Biochemist: The target is a transporter from Burkholderia sp. WAC0059: MSSAQASGNSATPTRSTGRYVDDKTISTKIDAEFLADTDLKSDGIKVRTYKGVVTLSGHATSQDQIDTAVEKAHTVDGVKAVRNRMKIARTDEGNAD

The starting minibinder is: SAEERAQRAFERLFRRRARRMSPDDLLAAQLMFDRQIARYPAGSSRRRFYERLLDIAERELFA

Structure prediction before any mutation:
């Protein structure tokens, strides 16, 4: 009789190591934070993460929105740094195609 | 100008090399270009040059 003791004890809840949040999870949470903020026009913002470094690219409507997006990205667990690569969309007068 | 021609030649080379760079090297390159961008005024030729290199490295890292 042998007892297989491969009970994933490596899954013991030692959550003090937030550094283990993978990049896809980080990006997904940031996307969710952006979607939850209805004032943030996030459909032009791309979120990419590598080793906890988040790159925000694409277009924002204003510097205030860029600042907001950067701040929100920093709030997500596992984020080590946020790189802003967003551009401000032209001040088009409603020429939305 | 000779500088702008040199920039375009380097950009062409970097675009080819980036395809063979590891993700770690691509991230390091982006961080270095971030630092170069901070040295030059908005709209300057050198700032735009490093911004284009950043775009190349970003696309390759996340391709």
């Amino acid at each position: 009789m042998s007892s297989a003791q491969a009970s994933g004890n490596s899954a013991t809840p030692t959550r003090s190591t937030g550094r283990y949040v993978d990049d896809k999870t980080i990006s997904t949470k940031i996307d969710a934070e952006f979607l939850a903020d209805t004032d943030l026009k996030s459909d032009g913002i791309k979120v990419r993460t590598y080793k906890g470094v988040v790159t925000l690219s694409g277009h924002a409507t204003s510097q205030d929105q860029i600042d907001t997006a950067v701040e929100k990205a920093h709030t997500v667990d596992g984020v080590k740094a946020v790189r802003n690569r967003m551009k401000i969309a032209r001040t088009d007068e409603g020429n939305a195609d | 100008s000779a500088e702008e021609r040199a920039q375009r030649a380097f950009e062409r080379l970097f675009r080819r090399r980036a395809r063979r760079m590891s993700p770690d090297d691509l991230l390091a390159a982006q961080l270095m270009f971030d630092r170069q961008i901070a040295r030059y005024p908005a709209g300057s030729s050198r700032r735009r040059f490093y911004e284009r290199l950043l775009d190349i490295a970003e696309r390759e890292l996340f391709a």

Structural biologist: Every structure and outcome we discuss is a computed prediction rather than a measurement.

Biochemist: The first candidate changes the binder from P to M at position 23 and E to Y at position 58. The proline rests against target Y50, and the glutamate forms a salt bridge with target R85. Is binding preserved, improved or reduced?

Structural biologist: Predicted binding is reduced, so the start remains our working design. No reliable bound arrangement emerges, and this pair alone cannot show which mutation is responsible.

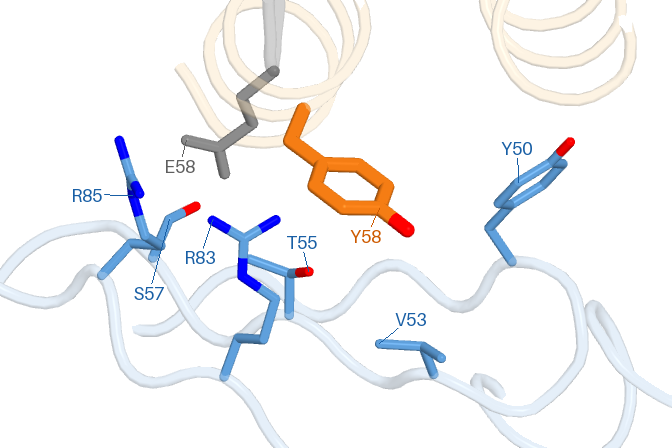
E to Y at position 58, with the old side chain gray, the new one orange, and target residues including T55, R83 and R85 blue. The close-ups each come from a single predicted structure, whose polar contacts are dashed; the discussion ignores those that don't recur across predictions.

Biochemist: Binder L27, in helix 2, lies against target Y50 and V53. Is L to R at position 27 likely to make the binder stickier?

Structural biologist: No, it is predicted to be less sticky, and its placement becomes uncertain. A charged side chain probably suits this hydrophobic patch poorly.

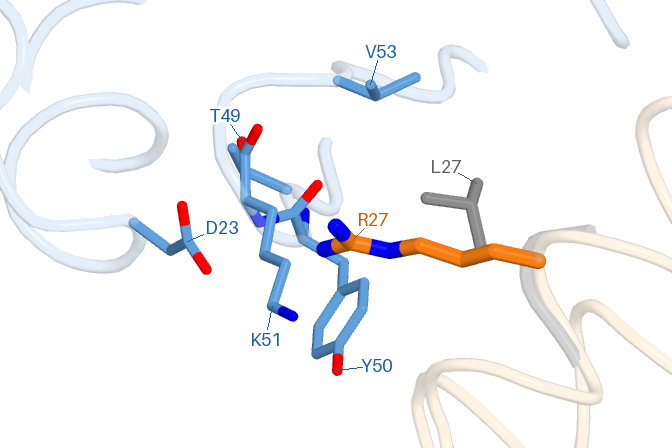
L to R at position 27, overlaid on the earlier pose beside target Y50, K51 and V53.

Biochemist: How does replacing that same leucine, L to W at position 27, affect the thermodynamic favourability of binding?

Structural biologist: It is essentially unaffected in the prediction, so leucine stays. Tryptophan keeps target Y50 and V53 and reaches target R83, while binder Q30 loses its hold on that arginine. The gain and loss may cancel.

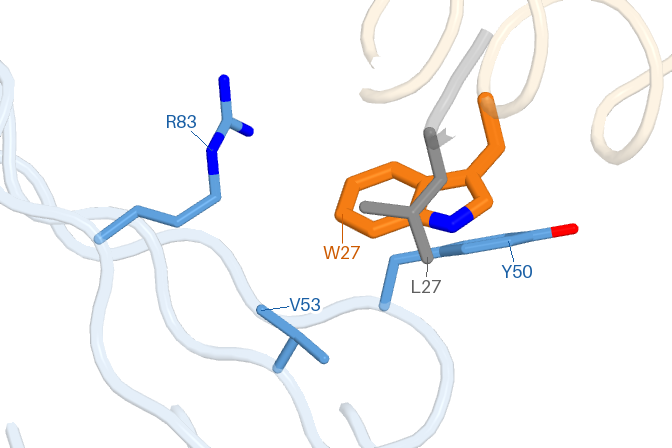
L to W at position 27, with target Y50, V53 and R83.

Biochemist: Back to the binder proline against target Y50. What happens to binding with P to L at position 23 alone?

Structural biologist: It is predicted to weaken, with no dependable docking. Leucine is also hydrophobic, so proline's compact ring or its constraint on the backbone may be what matters.

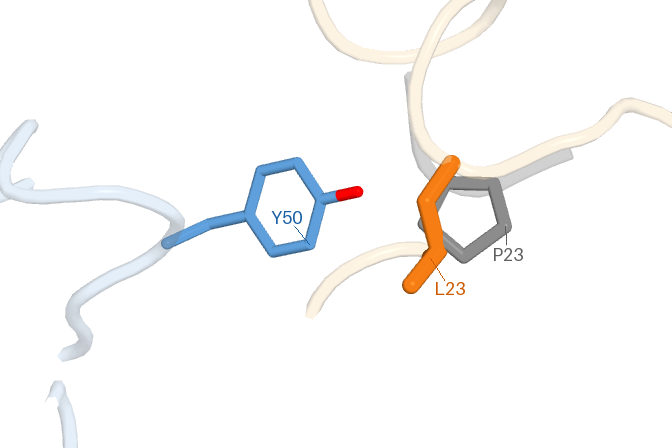
P to L at position 23, overlaid on the earlier pose beside target Y50.

Biochemist: Binder E51, in helix 3, only grazes target R85. Would E to Y at position 51 make it stickier?

Structural biologist: No, predicted binding is about unchanged, and glutamate stays. The tyrosine meets target D97, but binder Q30 loses its hydrogen bond to target R83, possibly offsetting any benefit.

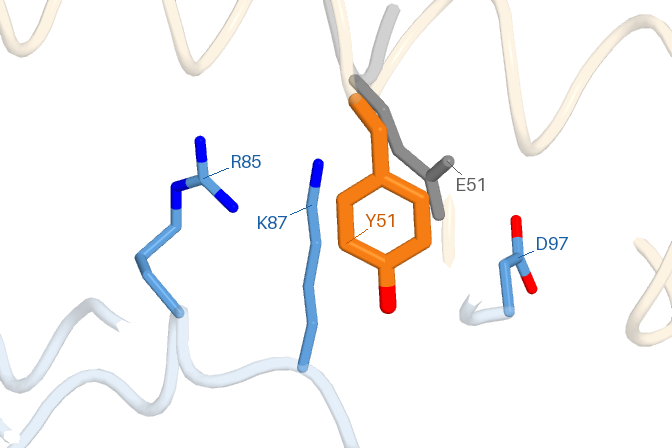
E to Y at position 51, with target R85, K87 and D97.

Biochemist: Binder Q30, in helix 2, both touches and hydrogen-bonds to target R83. How does Q to W at position 30 affect the favourability of binding?

Structural biologist: It goes down in the prediction. The binder cannot be placed reliably, so crowding by the large ring is only a guess.

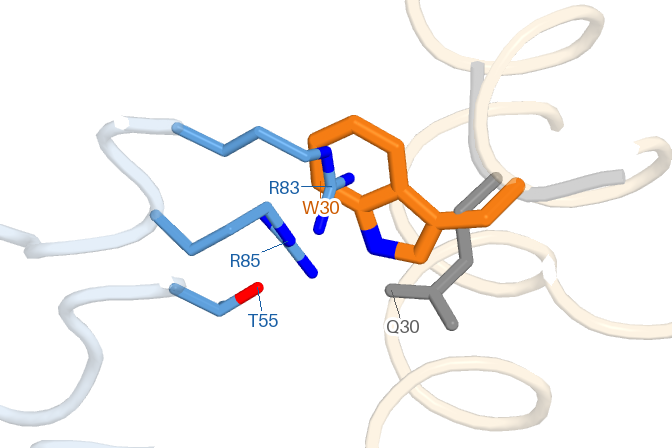
Q to W at position 30, overlaid on the earlier pose beside target T55, R83 and R85.

Biochemist: And Q to M at position 30, replacing the same glutamine beside target R83? Is binding preserved, improved or reduced?

Structural biologist: Predicted binding improves, and this becomes the working design. Methionine gives up the hydrogen bond but still lies against target R83. Binder E58 gains a salt bridge to that arginine and packs against target R85. A flexible, nonpolar chain may fit where tryptophan cannot, while freeing the arginine to pair with the glutamate.

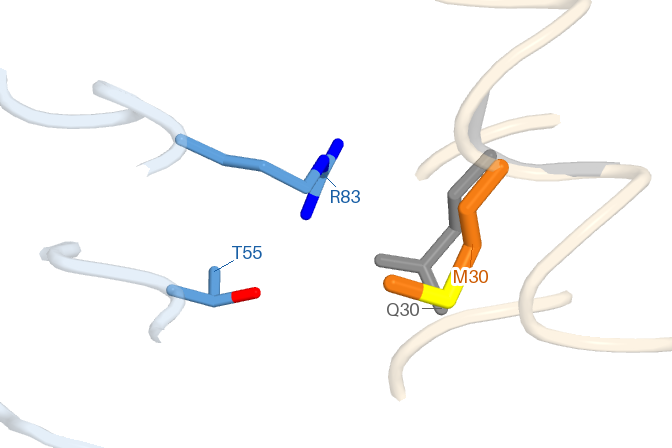
Q to M at position 30, with target T55 and R83.

Biochemist: Next come F to Y at position 10, in helix 1, and M to R at position 32, in helix 2. Neither original residue touches the target steadily. Is this candidate stickier?

Structural biologist: Yes, it is predicted to be, and both mutations carry forward. Neither new residue makes steady target contact, so contacts don't explain the gain, and neither mutation can take the credit alone.

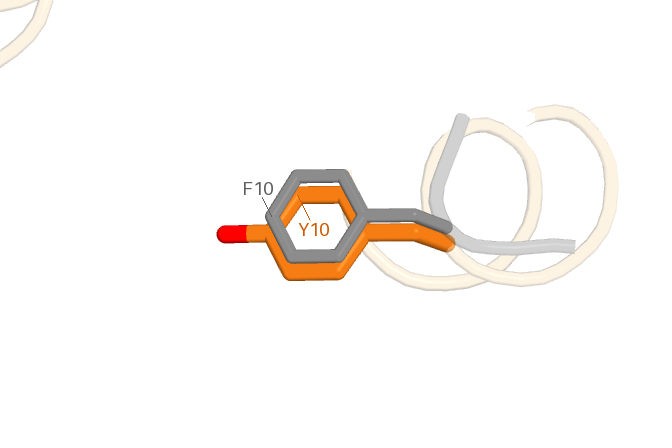
F to Y at position 10, with no target residue near enough to draw.

Biochemist: Binder L54, in helix 3, leans on target R85. What does L to A at position 54 do to the favourability of binding?

Structural biologist: Computed favourability goes up, and alanine joins the working design. It only brushes target R83 and R85. Binder L31 now settles against target R83, while binder E58 loses its packing on target R85. The smaller side chain may leave the arginines more room.

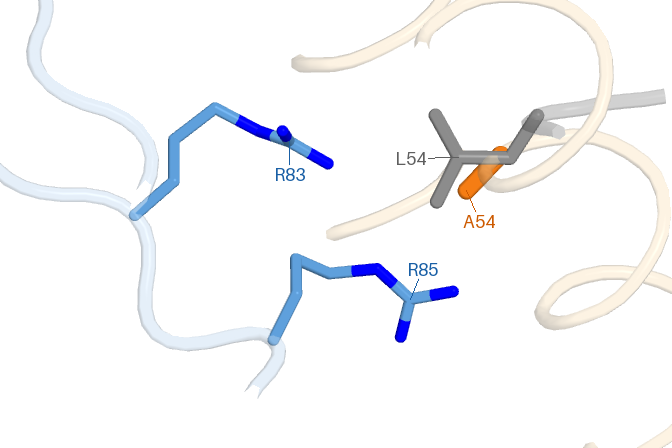
L to A at position 54, with target R83 and R85.

Biochemist: Binder E51 now has a backbone hydrogen bond with target R85. How does binding fare after E to Q at position 51?

Structural biologist: It is predicted to be preserved, and the working design keeps glutamate. Glutamine makes the same backbone bond, suggesting that glutamate's charge contributes little here.

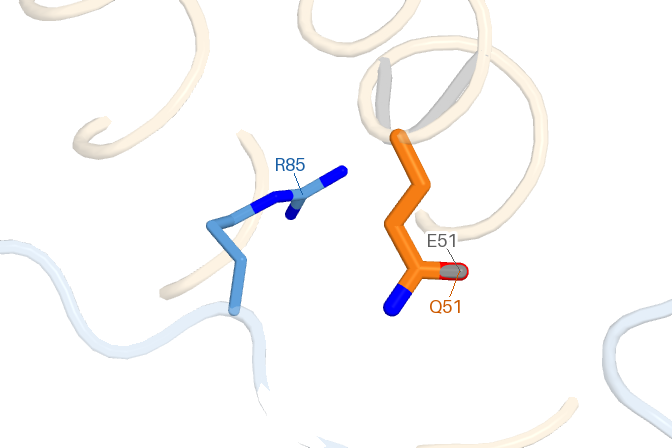
E to Q at position 51 beside target R85, with the old binder overlaid on the new pose.

Biochemist: In helix 3, binder D55 forms a salt bridge with target R85, and binder F62 covers target R48, T49 and Y50. Do D to E at position 55 and F to H at position 62 together make it stickier?

Structural biologist: No, the prediction is less sticky. The glutamate hardly contacts target R85, and histidine keeps target R48 and T49 but loses Y50. Either loss could be responsible.

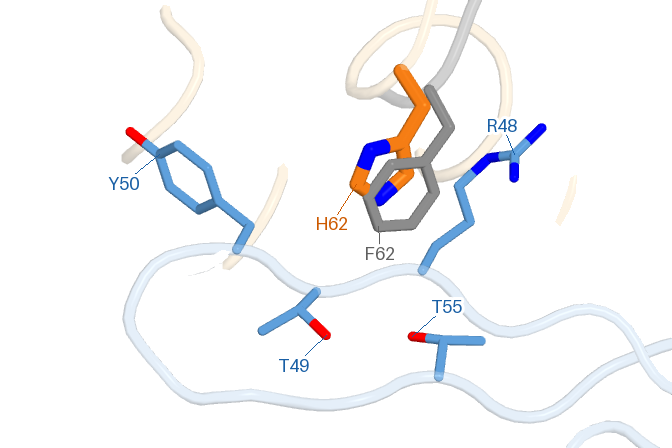
F to H at position 62, with target R48, T49 and Y50.

Biochemist: Binder E58 pairs with target R85. How does E to V at position 58 affect binding thermodynamically?

Structural biologist: Predicted favourability falls sharply. Valine only skims target R48, T55 and R83, and the salt bridge is gone. This helix 3 position probably needs both reach and negative charge.

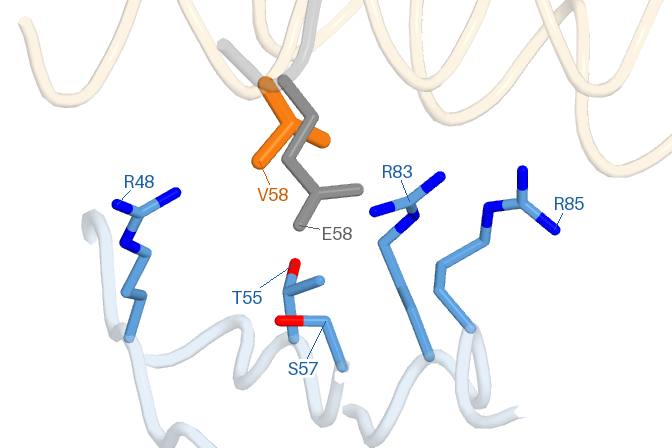
E to V at position 58, with target R48, T55, R83 and R85.

Biochemist: F to E at position 62 replaces the ring lying over target R48, T49 and Y50. Is binding preserved, improved or reduced?

Structural biologist: It is greatly reduced in the prediction. Glutamate forms salt bridges with target K46 and R48 and still lies along R48, but loses T49 and Y50. New charge pairs apparently cannot replace the broad, nonpolar ring.

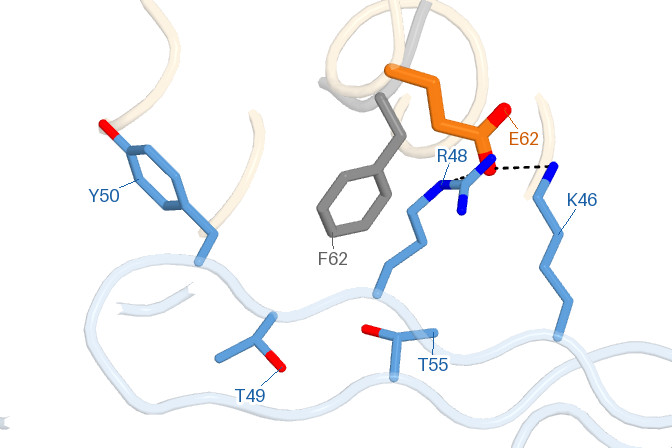
F to E at position 62, with target K46, R48, T49 and Y50.

Biochemist: Binder A54 makes only glancing contact with target R83 and R85. Is A to W at position 54 likely to add stickiness?

Structural biologist: No, the candidate is predicted to be far less sticky, with no trustworthy bound arrangement. Since alanine also outperforms leucine, space here seems limited.

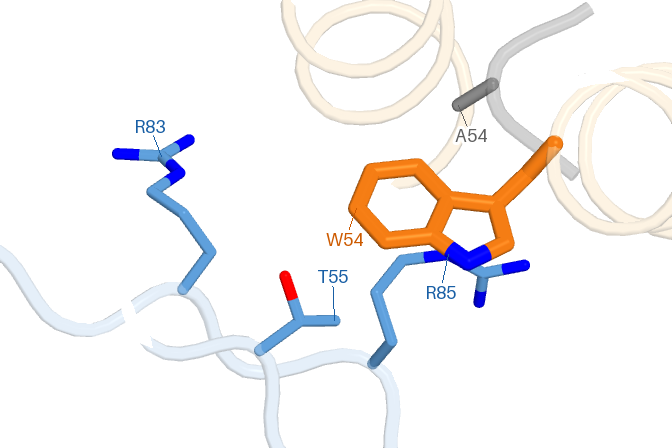
A to W at position 54, with target T55, R83 and R85.

Biochemist: Binder L61, in helix 3, sits against target Y50. How does favourability respond to L to V at position 61?

Structural biologist: It drops steeply in the prediction. Valine still touches target Y50, so the contacts don't explain the drop. Its shorter, beta-branched side chain might fit less snugly or support the helix less well.

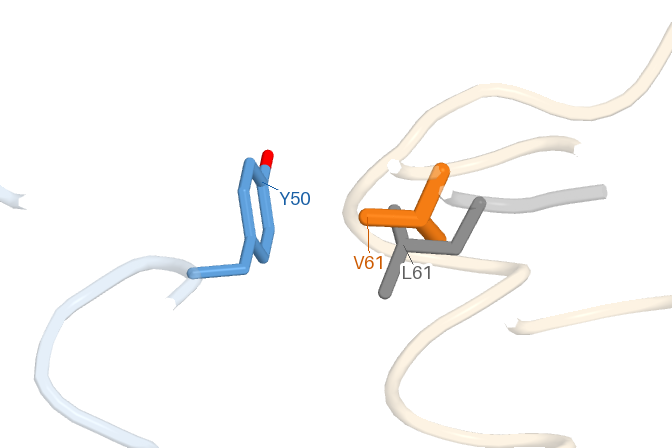
L to V at position 61, with target Y50.

Biochemist: Binder D34, in helix 2, has a salt bridge to target R83. Where does D to E at position 34 leave binding?

Structural biologist: Much reduced, by prediction. Yet glutamate keeps that bridge, packs against the same arginine and adds a bridge to target R85. The contacts offer no explanation, though the longer chain might disturb neighbouring charge pairs.

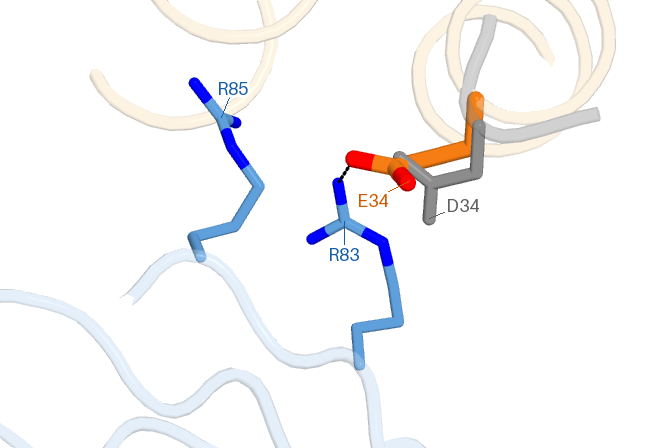
D to E at position 34, with target R83 and R85.

Biochemist: Returning to binder E58 and its bridge to target R85, does E to W at position 58 make it stickier?

Structural biologist: No, it is expected to be far less sticky. Tryptophan rests on target T55 but cannot form the salt bridge. As with valine, losing the charge is the likely cost.

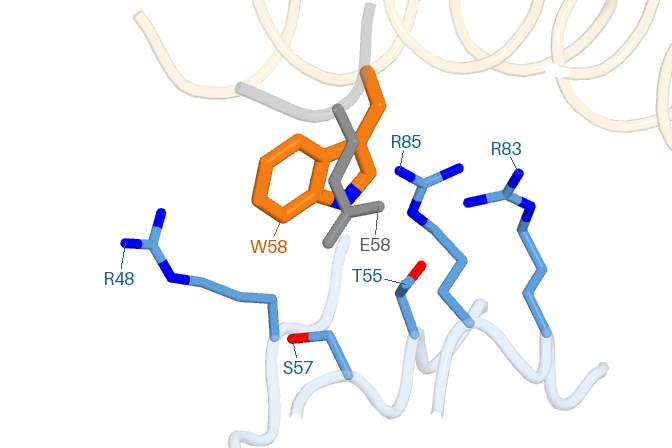
E to W at position 58, with target T55, R83 and R85.

Biochemist: Binder E51 has that backbone hydrogen bond with target R85. How does E to D at position 51 affect the favourability of binding?

Structural biologist: It goes up in the prediction, and the mutation is kept. Aspartate retains the backbone bond and adds a salt bridge to target R85. The shorter chain probably positions its charge better than glutamate does, while glutamine and tyrosine have none to offer.

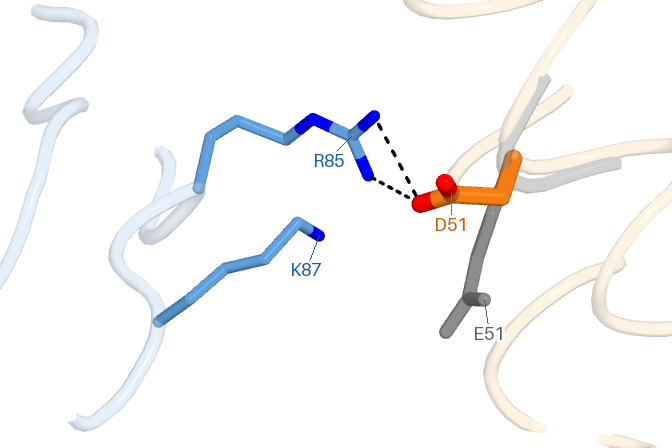
E to D at position 51, with target R85 and K87.

Biochemist: Which design is best overall?

Structural biologist: That candidate, which is predicted to bind far better than the start. It carries F to Y at position 10, Q to M at position 30, M to R at position 32, E to D at position 51 and L to A at position 54.

Its sequence is: SAEERAQRAYERLFRRRARRMSPDDLLAAMLRFDRQIARYPAGSSRRRFYDRLADIAERELFA

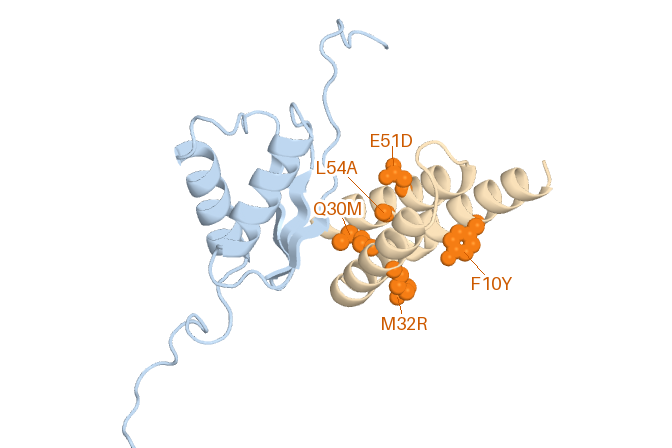
The final complex, with the target pale blue, the binder pale orange and side chains that differ from the start as orange spheres.

Biochemist: So what does this target want from a binder?

Structural biologist: The predictions favor nonpolar packing around target Y50, supplied by binder P23, L27, L61 and F62, with tryptophan tolerated at position 27. Alongside them, binder D24 hydrogen-bonds to target Y50 and pairs with target K51, though no candidate tests it.

Around target R83 and R85, they favor acids of particular lengths: aspartate at binder positions 34 and 51, glutamate at 58 and, less certainly, aspartate at 55. Binder M30 and L31 lie against target R83, and binder position 54 does best small.

They argue against tryptophan at binder positions 30 or 54, arginine at 27, glutamate at 62, replacing the proline at 23 and removing the charge at 58. Even conservative mutations at 34 and 61 are predicted to be costly, and an added salt bridge does not guarantee a gain.